# Fitting a nanobody to the charged helices of a periplasmic metal sensor

How does a protein grip a surface where leucines sit among glutamates and lysines? Oily side chains favor burial, while charged ones are costly to pull out of water unless they find a partner. The helical site on this periplasmic heavy metal sensor from Thiomicrospira presents both kinds side by side.

Target sequence: MMTWQQIKAIPVVTALSLGLAATSVSTQVLAERNFVLATPVVVLMPHVMPNADLLELTPEQRQEARLIANQMNHEREDNEILTRSLRREMWELLSSSQAPDPDELQKLVKLISETEQARVAMSVECATRLRAVLNADQWDLLVELASDLQ

The binder is a 126-residue nanobody, numbered sequentially along its chain rather than by an antibody scheme.

Starting sequence: QVQLVESGGGPVEAGGSLRLSCAASGRTFSAVIMAWFRQAPGKEREFLSVLNWIPGSTSIADSVKGRFTMSRDPAKITVYLQMNGLKPEDTAVYYCAATGRSDGELYYDEDDYDDWGQGTQVTVSS

A model of the two together, with the target as the first chain:
């Protein structure tokens, strides 16, 4: 699949093309490919345990943060498996020698979109539960630590 | 169209446990909502539990809450019914059902379901 590694300005086909100019310049007004998913708020949780001493987490906070992380990681993995399965079904439907049923396409579009909504909602839930475990000073420092790395 | 195959039934002593499985195959986007029902001899089919694959929400009938739980394995496109503390009253044919309707809601009536498995027998002896 062709990727935009940065949107590159594409020159107009050279006026002196040797009958093959279309092969040399056809690439060029291509949108940047967004292959990397948007970074969600989930970025906060990975900074918790490595900075547990700096954040001055109590033993109870450490235990609760680990429980949140374990559950959220499990839910994310399940959702990713479902997303991959639905994308495989979409590929099978679109790659068929027969034109796909528009109603089946619409169902798959909707379901794939719902898995993306669930992924974002899991990030929100993770951040919300983490905020409830930390005090305000710990939260502010965690955000500062995560912001320096984004 | 989706094919549903239940397994895991059989005889069990009262107080025992069983785990039922329902594997979906075919057009799995037709099985976004999956449910367990049971039918005891001479009785109407009874709703037990339902799962919406996205986002993974479940509901359990009050009559079995605390004893039965529903879970899933996305890699196998399979849902489970864990049954603990089984009683002779739990003796029934257990059915898996599915529908492709996805609006974030759970469905509790057998008429909401388009596809059904053949059922698996659970027999609880005293």
């Amino acid at each position: 699949m062709m990727t935009w590694q940065q949107i590159k300005a594409i020159p107009v086909v050279t006026a002196l093309s040797l009958g093959l100019a279309a092969t040399s310049v056809s690439t060029q007004v291509l949108a940047e490919r967004n292959f990397v998913l948007a970074t969600p708020v989930v970025v906060l949780m990975p900074h918790v345990m490595p900075n547990a001493d700096l954040l001055e987490l109590t033993p109870e906070q450490r235990q609760e943060a680990r429980l949140i992380a374990n559950q959220m990681n499990h839910e994310r993995e399940d959702n990713e498996i479902l997303t991959r399965s639905l994308r495989r079904e979409m590929w099978e439907l679109l790659s068929s020698s027969q034109a796909p049923d528009p109603d089946e396409l619409q169902k798959l579009v909707k379901l794939i979109s719902e898995t993306e909504q669930a992924r974002v909602a899991m990030s929100v839930e993770c951040a919300t539960r983490l905020r409830a475990v930390l005090n305000a000073d710990q939260w502010d420092l965690l955000v500062e630590l995560a912001s320096d790395l984004q | 169209q989706v094919q549903l195959v239940e397994s895991g039934g059989g005889p069990v002593e009262a107080g025992g446990s069983l785990r039922l499985s329902c594997a979906a195959s075919g057009r799995t986007f037709s099985a976004v909502i999956m449910a367990w029902f049971r039918q005891a001899p001479g009785k109407e089919r009874e709703f037990l539990s339902v799962l919406n694959w996205i986002p993974g929400s479940t509901s359990i009938a009050d009559s079995v809450k605390g004893r039965f739980t529903m879970s899933r394995d996305p890699a196998k496109i399979t849902v489970y019914l864990q049954m603990n503390g089984l009683k002779p009253e739990d003796t029934a044919v257990y059915y898996c059902a599915a529908t492709g309707r996805s609006d974030g809601e759970l469905y509790y009536d057998e008429d909401d379901y388009d596809d059904w498995g053949q059922g698996t027998q659970v027999t609880v002896s005293s």

All structures and outcomes here are computed by a prediction model, not measured.

At the start, the binder's CDR1 loop reaches target Glu89, Glu104, Lys107, Leu108 and Leu111. CDR2 rests on target Leu82, Leu111, Glu114 and Thr115, while CDR3 hydrogen-bonds to Lys110 and Glu114. The framework contributes too, with binder Arg72 and Pro74 meeting target Asp78. Each variant builds on the running best, initially this design.

## 1. P55R

The P55R change seems to do nothing to predicted binding. Neither proline nor arginine at this CDR2 position keeps a steady contact with the target, so the new charge has no lasting partner. Contacts elsewhere are reshuffled, and the starting design stays.

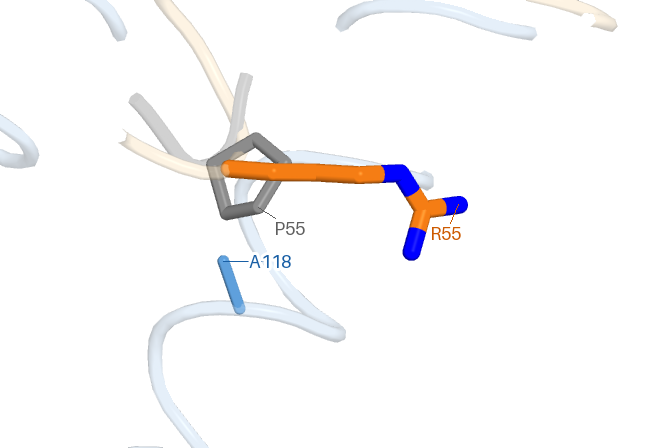
P55R near target Ala118, with the old side chain gray, the new one orange and target residues blue. Here and below, any dashes link polar atoms that lie close in one sampled model; some don't hold up in repeat predictions, and the text doesn't count them.

## 2. T28D + F29I + I54V

Compared with the running best, T28D + F29I + I54V produces far looser predicted binding, with no reliable pose. Binder Thr28 had hydrogen-bonded to target Glu89, where an aspartate would bring like charges together. Phe29 in CDR1 and Ile54 in CDR2 both give way to smaller side chains, which may leave gaps against the target. Any of the three could be responsible, and none is kept.

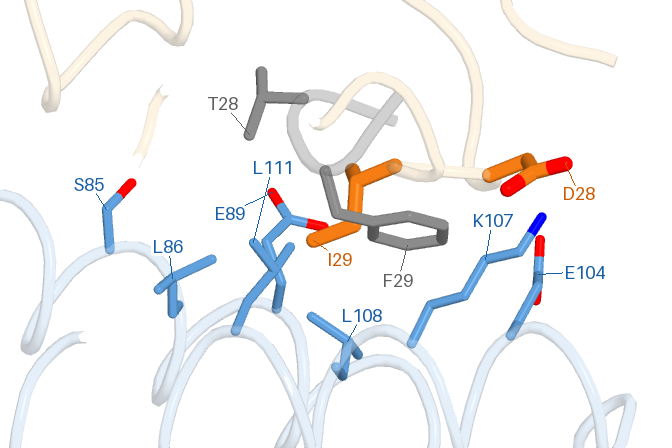
F29I and T28D, with target Ser85, Glu89, Glu104, Lys107 and nearby leucines.

## 3. T28S + V32Y + S57R

Carrying T28S + V32Y + S57R, the binder is predicted to interact more weakly than the running best, and cannot be placed with confidence. Serine retains the hydroxyl that Thr28 offers target Glu89, but tyrosine may be too large for the spot where Val32 meets target Leu111. Binder Ser57 had no steady contact to lose. The variant is dropped, its cause unresolved.

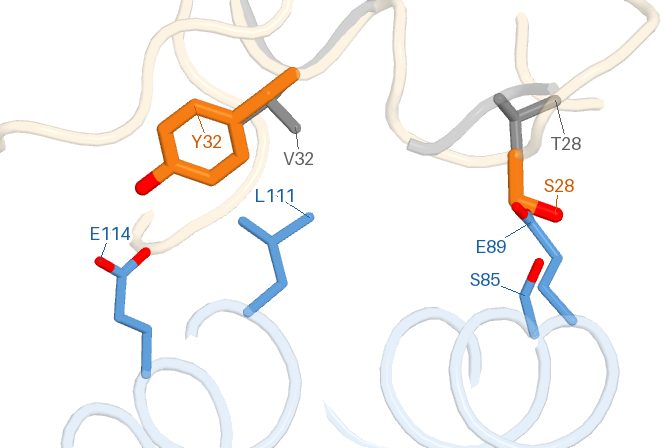
T28S and V32Y laid onto the earlier design's pose, with target Ser85, Glu89, Leu111 and Glu114.

## 4. I54D

I54D is likely a large setback, and the model no longer settles on a pose. Binder Ile54 had rested against target Leu111, Glu114 and Thr115. Aspartate removes that nonpolar surface and would put a negative charge beside a glutamate, both plausible penalties. Isoleucine stays.

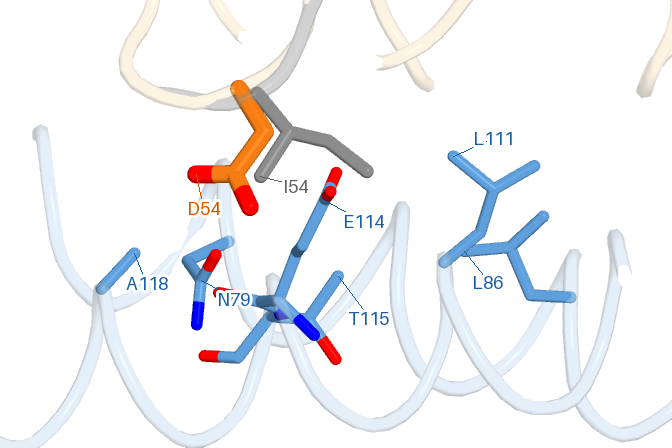
I54D laid onto the earlier design's pose, with target residues including Leu111, Glu114 and Thr115.

## 5. I54L

With I54L, the binder is expected to hold the target less firmly, and its placement is again uncertain. Leucine matches isoleucine in size and oiliness but branches one carbon farther from the backbone. The fit against target Leu111, Glu114 and Thr115 therefore appears to depend on shape as well as hydrophobicity. The running best is unchanged.

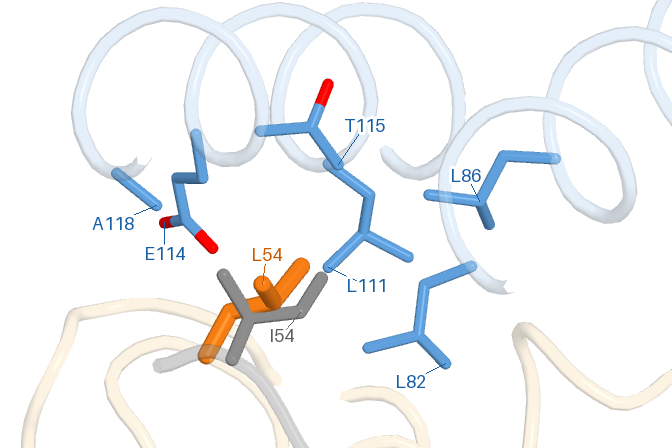
I54L, with target Leu82, Leu86, Leu111, Glu114, Thr115 and Ala118.

## 6. F29M

If F29M is introduced, the computed verdict for binding is improvement. Like phenylalanine, methionine lies against target Glu104, Lys107 and Leu108, with its backbone hydrogen-bonded to Glu89. The differences arise elsewhere: binder Thr28 gains a hydrogen bond to target Ser85 and contact with Leu86, while Ile54 loses touch with Leu111. A flexible chain may let CDR1 settle more comfortably than a rigid ring does. This becomes the running best.

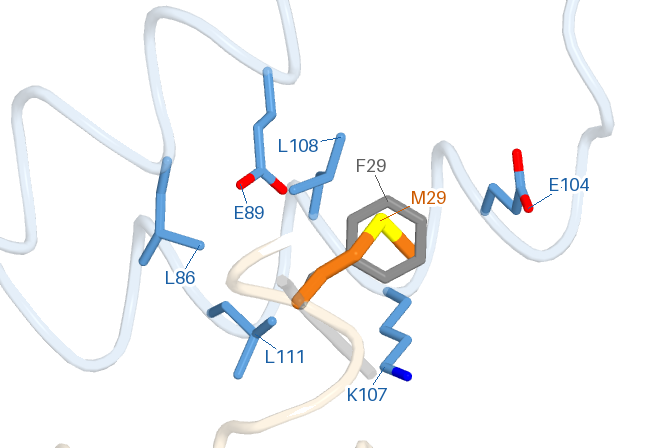
F29M, with target Leu86, Glu89, Glu104, Lys107, Leu108 and Leu111.

## 7. V32I + I54L + G100R

The V32I + I54L + G100R change seems to hurt predicted binding badly, leaving no dependable pose. I54L was already unfavorable alone. In addition, V32I adds bulk against target Leu111, and G100R puts a long, positive side chain in CDR3 where glycine had only grazed the positive target Lys107. The penalties may accumulate, and all three replacements are discarded.

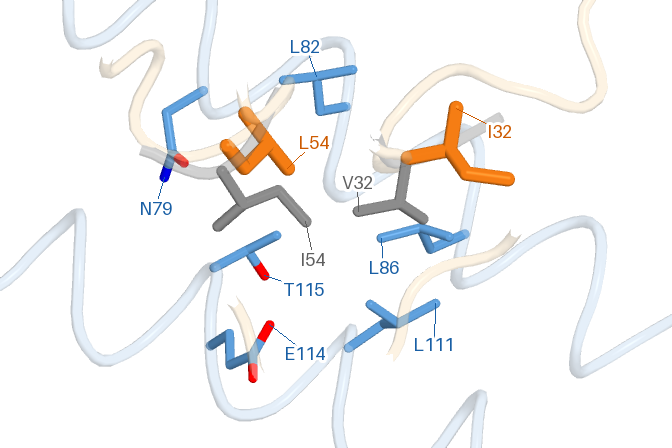
I54L and V32I laid onto the earlier design's pose, with target residues including Leu82, Leu111, Glu114 and Thr115.

## 8. A31Q + I33Q + P55G + G56R

Relative to the running best, A31Q + I33Q + P55G + G56R produces tighter modelled binding. Binder Gly56 had no steady contact, whereas Arg56 lies along target Glu75 and forms a salt bridge with it. Neither CDR1 position engages the target before or after, and Gly55 only brushes Ala118, as proline did. Elsewhere, binder Ile54 picks up target Leu82 and the Asp103 backbone bonds to Glu114.

The salt bridge is an appealing explanation, but it is not tested alone. All four replacements carry forward.

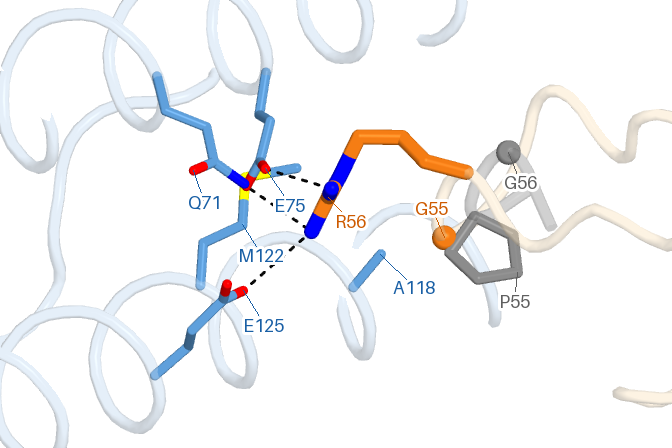
G56R and P55G, with target Gln71, Glu75, Ala118, Met122 and Glu125.

## 9. S30Y + G55N + S57R

Carrying S30Y + G55N + S57R, the binder forms a stronger predicted interaction than the running best. Ser30 in CDR1 had scarcely reached target Lys107. Tyr30 lies against both Lys107 and Glu104 and hydrogen-bonds to the latter. Tyrosine suits such a site, since its ring can cover the carbon stems of charged residues while its hydroxyl meets a charged tip.

Binder Asn55 and Arg57 make no steady contacts, so Tyr30 is the likeliest contributor, though that is an inference. All three are kept.

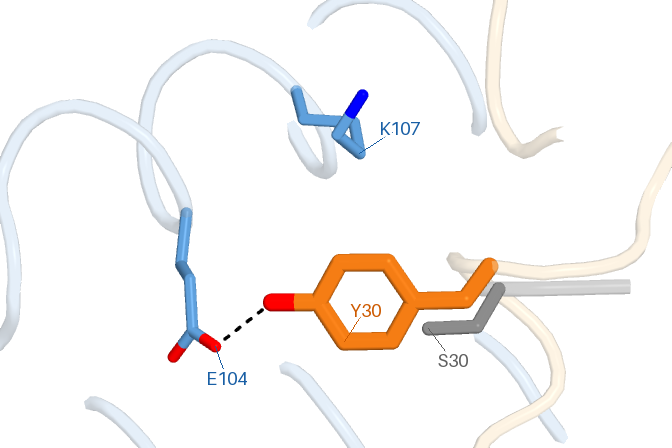
S30Y, with target Glu104 and Lys107.

## 10. G100Q

G100Q is likely a major setback for binding. Binder Gly100 had only skimmed target Lys107 and Leu111, and glutamine adds a hydrogen bond to Lys107. Yet binder Ser102 loses its hydrogen bond to target Glu114, Asp103 its salt bridge to Lys110, and Thr28 its packing against Ser85. CDR3 may need the compactness or backbone freedom of glycine to position its other residues. Glycine stays.

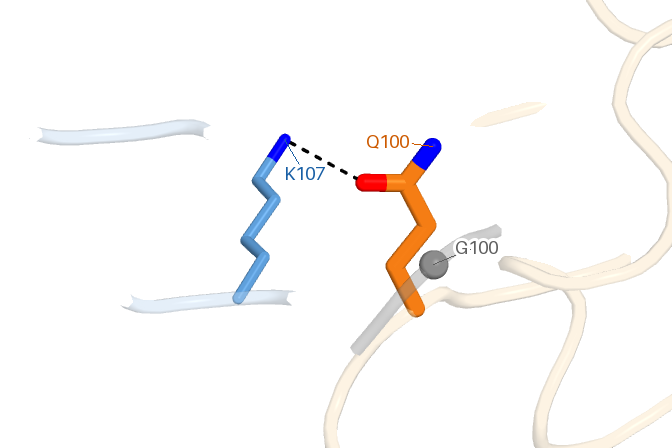
G100Q, with target Lys107.

## 11. R56S + D103G + G104F

With R56S + D103G + G104F, the binder is predicted to hold the target more firmly. Ser56 still touches target Glu75 and adds a hydrogen bond to Asp78, so arginine is not essential here.

In CDR3, Asp103 had paired with target Lys110 but also sat near the like-charged Glu114. Glycine gives up both the attraction and the repulsion while keeping the backbone bond to Glu114. Phe104 spreads over target Glu114 and Gln117, where glycine made only glancing contact, and the Gly100 backbone now bonds to Lys107. These contributions cannot be separated, and the trio enters the running best.

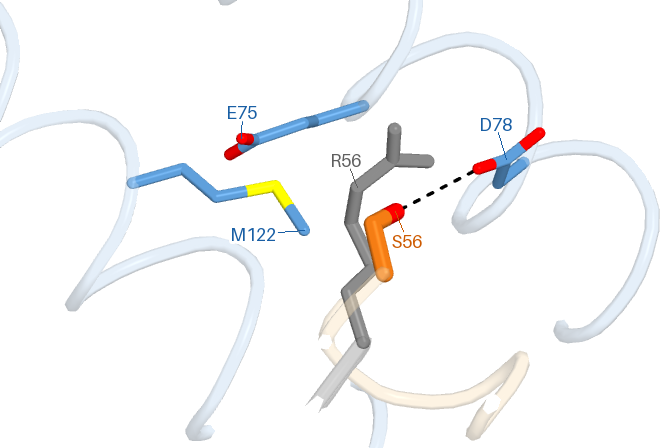
R56S, with target Glu75, Asp78 and Met122.

## 12. I54N + G100E + F104Y

If I54N + G100E + F104Y is introduced, the computed verdict is severe impairment, with no trustworthy pose. Asparagine puts a polar amide where Ile54 met target Leu82, Glu114 and Thr115. Glutamate might complement target Lys107, but it displaces the seemingly important Gly100. With those two suspects present, little can be learned about adding a hydroxyl to Phe104. None is retained.

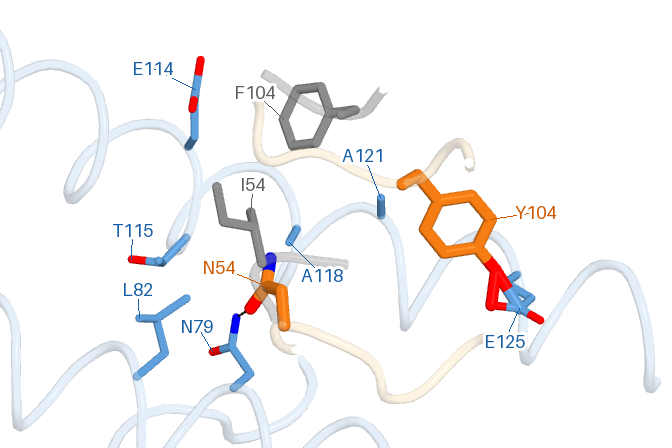
I54N and F104Y, with target residues including Leu82, Glu114, Thr115 and Ala118.

## 13. R27P + S102E + G103A

The R27P + S102E + G103A change seems to do considerable harm to modelled binding. Proline removes the salt bridge from binder Arg27 to target Glu104, and Ala103 lacks glycine's backbone bond to Glu114. Glu102 gains a salt bridge to Lys107 and rests on Lys110 and Leu111, but gives up serine's hydrogen bond to Lys110. The new charge pair apparently cannot offset the combined losses, and the variant is set aside.

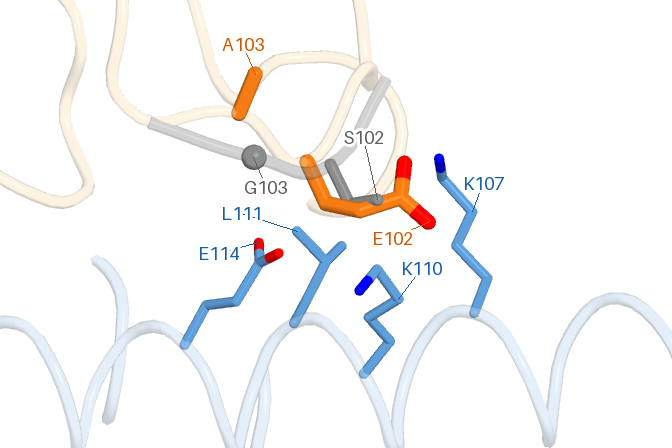
S102E and G103A, with target Lys107, Lys110, Leu111 and Glu114.

## 14. M29F + N55P + Y108P

Against the running best, M29F + N55P + Y108P produces much looser predicted binding. The restored Phe29 gains packing against target Glu89 and Leu93 but leaves Lys107, as does binder Tyr30. That fits the earlier preference for methionine, without clearly explaining so large a drop. Neither proline contacts the target steadily, though either could distort its loop, especially in place of Tyr108 in CDR3. All three are rejected.

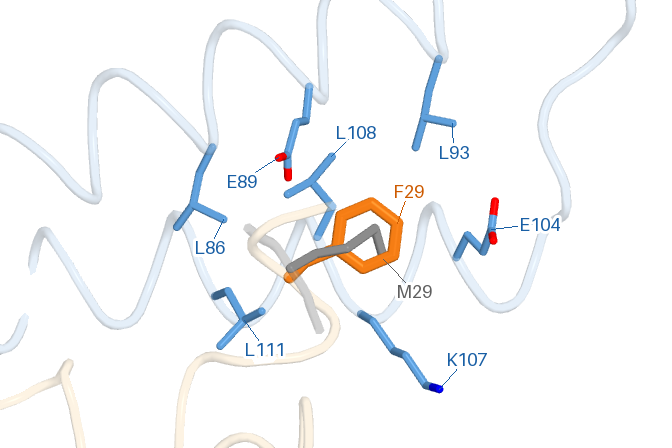
M29F, with target residues including Glu89, Leu93, Glu104, Lys107 and Leu108.

## 15. G26D + R27S + Y30I + V32D

Carrying G26D + R27S + Y30I + V32D, the binder has a far weaker predicted interaction than the running best, and no convincing pose. Replacing Arg27 and Tyr30 removes both of their polar links to target Glu104. The aspartates would put negative charge near target Glu89 and against the oily Leu111. Any of these could unseat CDR1, and the running best stands.

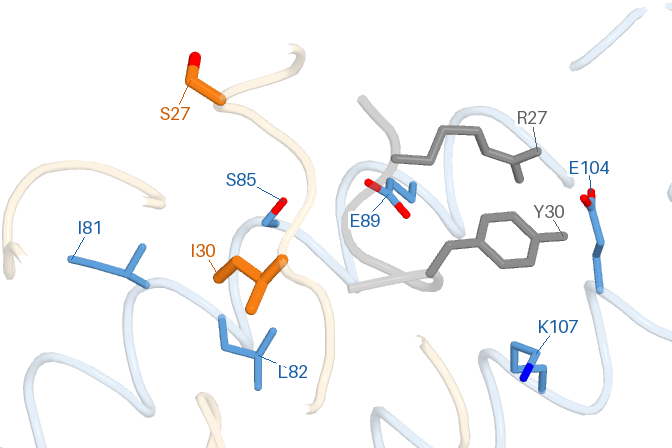
Y30I and R27S laid onto the earlier design's pose, with target residues including Glu89, Glu104 and Lys107.

## What this target asks of a binder

The overall best is variant 11, with a confidently modelled interface and far better predicted binding than the start. It carries F29M + S30Y + A31Q + I33Q + P55N + G56S + S57R + D103G + G104F.

Final sequence: QVQLVESGGGPVEAGGSLRLSCAASGRTMYQVQMAWFRQAPGKEREFLSVLNWINSRTSIADSVKGRFTMSRDPAKITVYLQMNGLKPEDTAVYYCAATGRSGFELYYDEDDYDDWGQGTQVTVSS

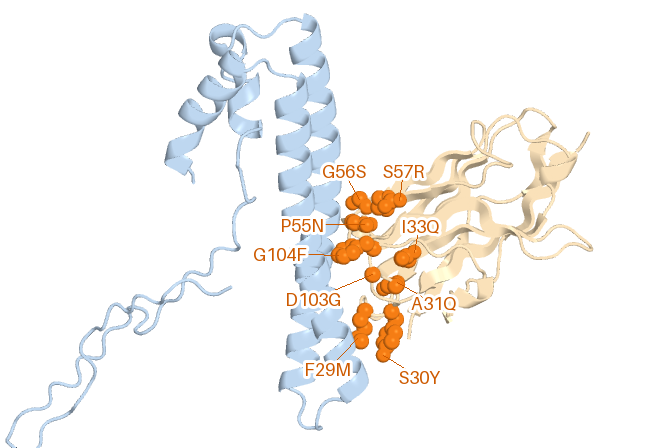
The final complex, with the target pale blue, the binder pale orange and side chains that differ from the start as orange spheres.

The predictions favor a CDR1 that combines polar links with nonpolar cover. Arg27 and Tyr30 engage target Glu104, Thr28 bonds to Ser85 and Glu89, a flexible Met29 lies against Lys107 and Leu108, and a small Val32 meets Leu111.

In CDR2, they favor isoleucine's particular shape at position 54, against target Leu82, Glu114 and Thr115. Binder Trp53, Ser56, Arg72 and Pro74 gather around target Asp78. In CDR3, the preferred design uses glycines at 100 and 103 for backbone bonds, Ser102 for target Lys110, and an aromatic ring at 104 over Glu114 and Gln117.

The clearest things to avoid, from single replacements, are charge or altered branching at position 54 and a bulky side chain at 100. Combined replacements also caution against acidic residues in CDR1 and against stripping target Glu104 of its partners. An added hydrogen bond or salt bridge is no guarantee of better predicted binding when the surrounding contacts suffer.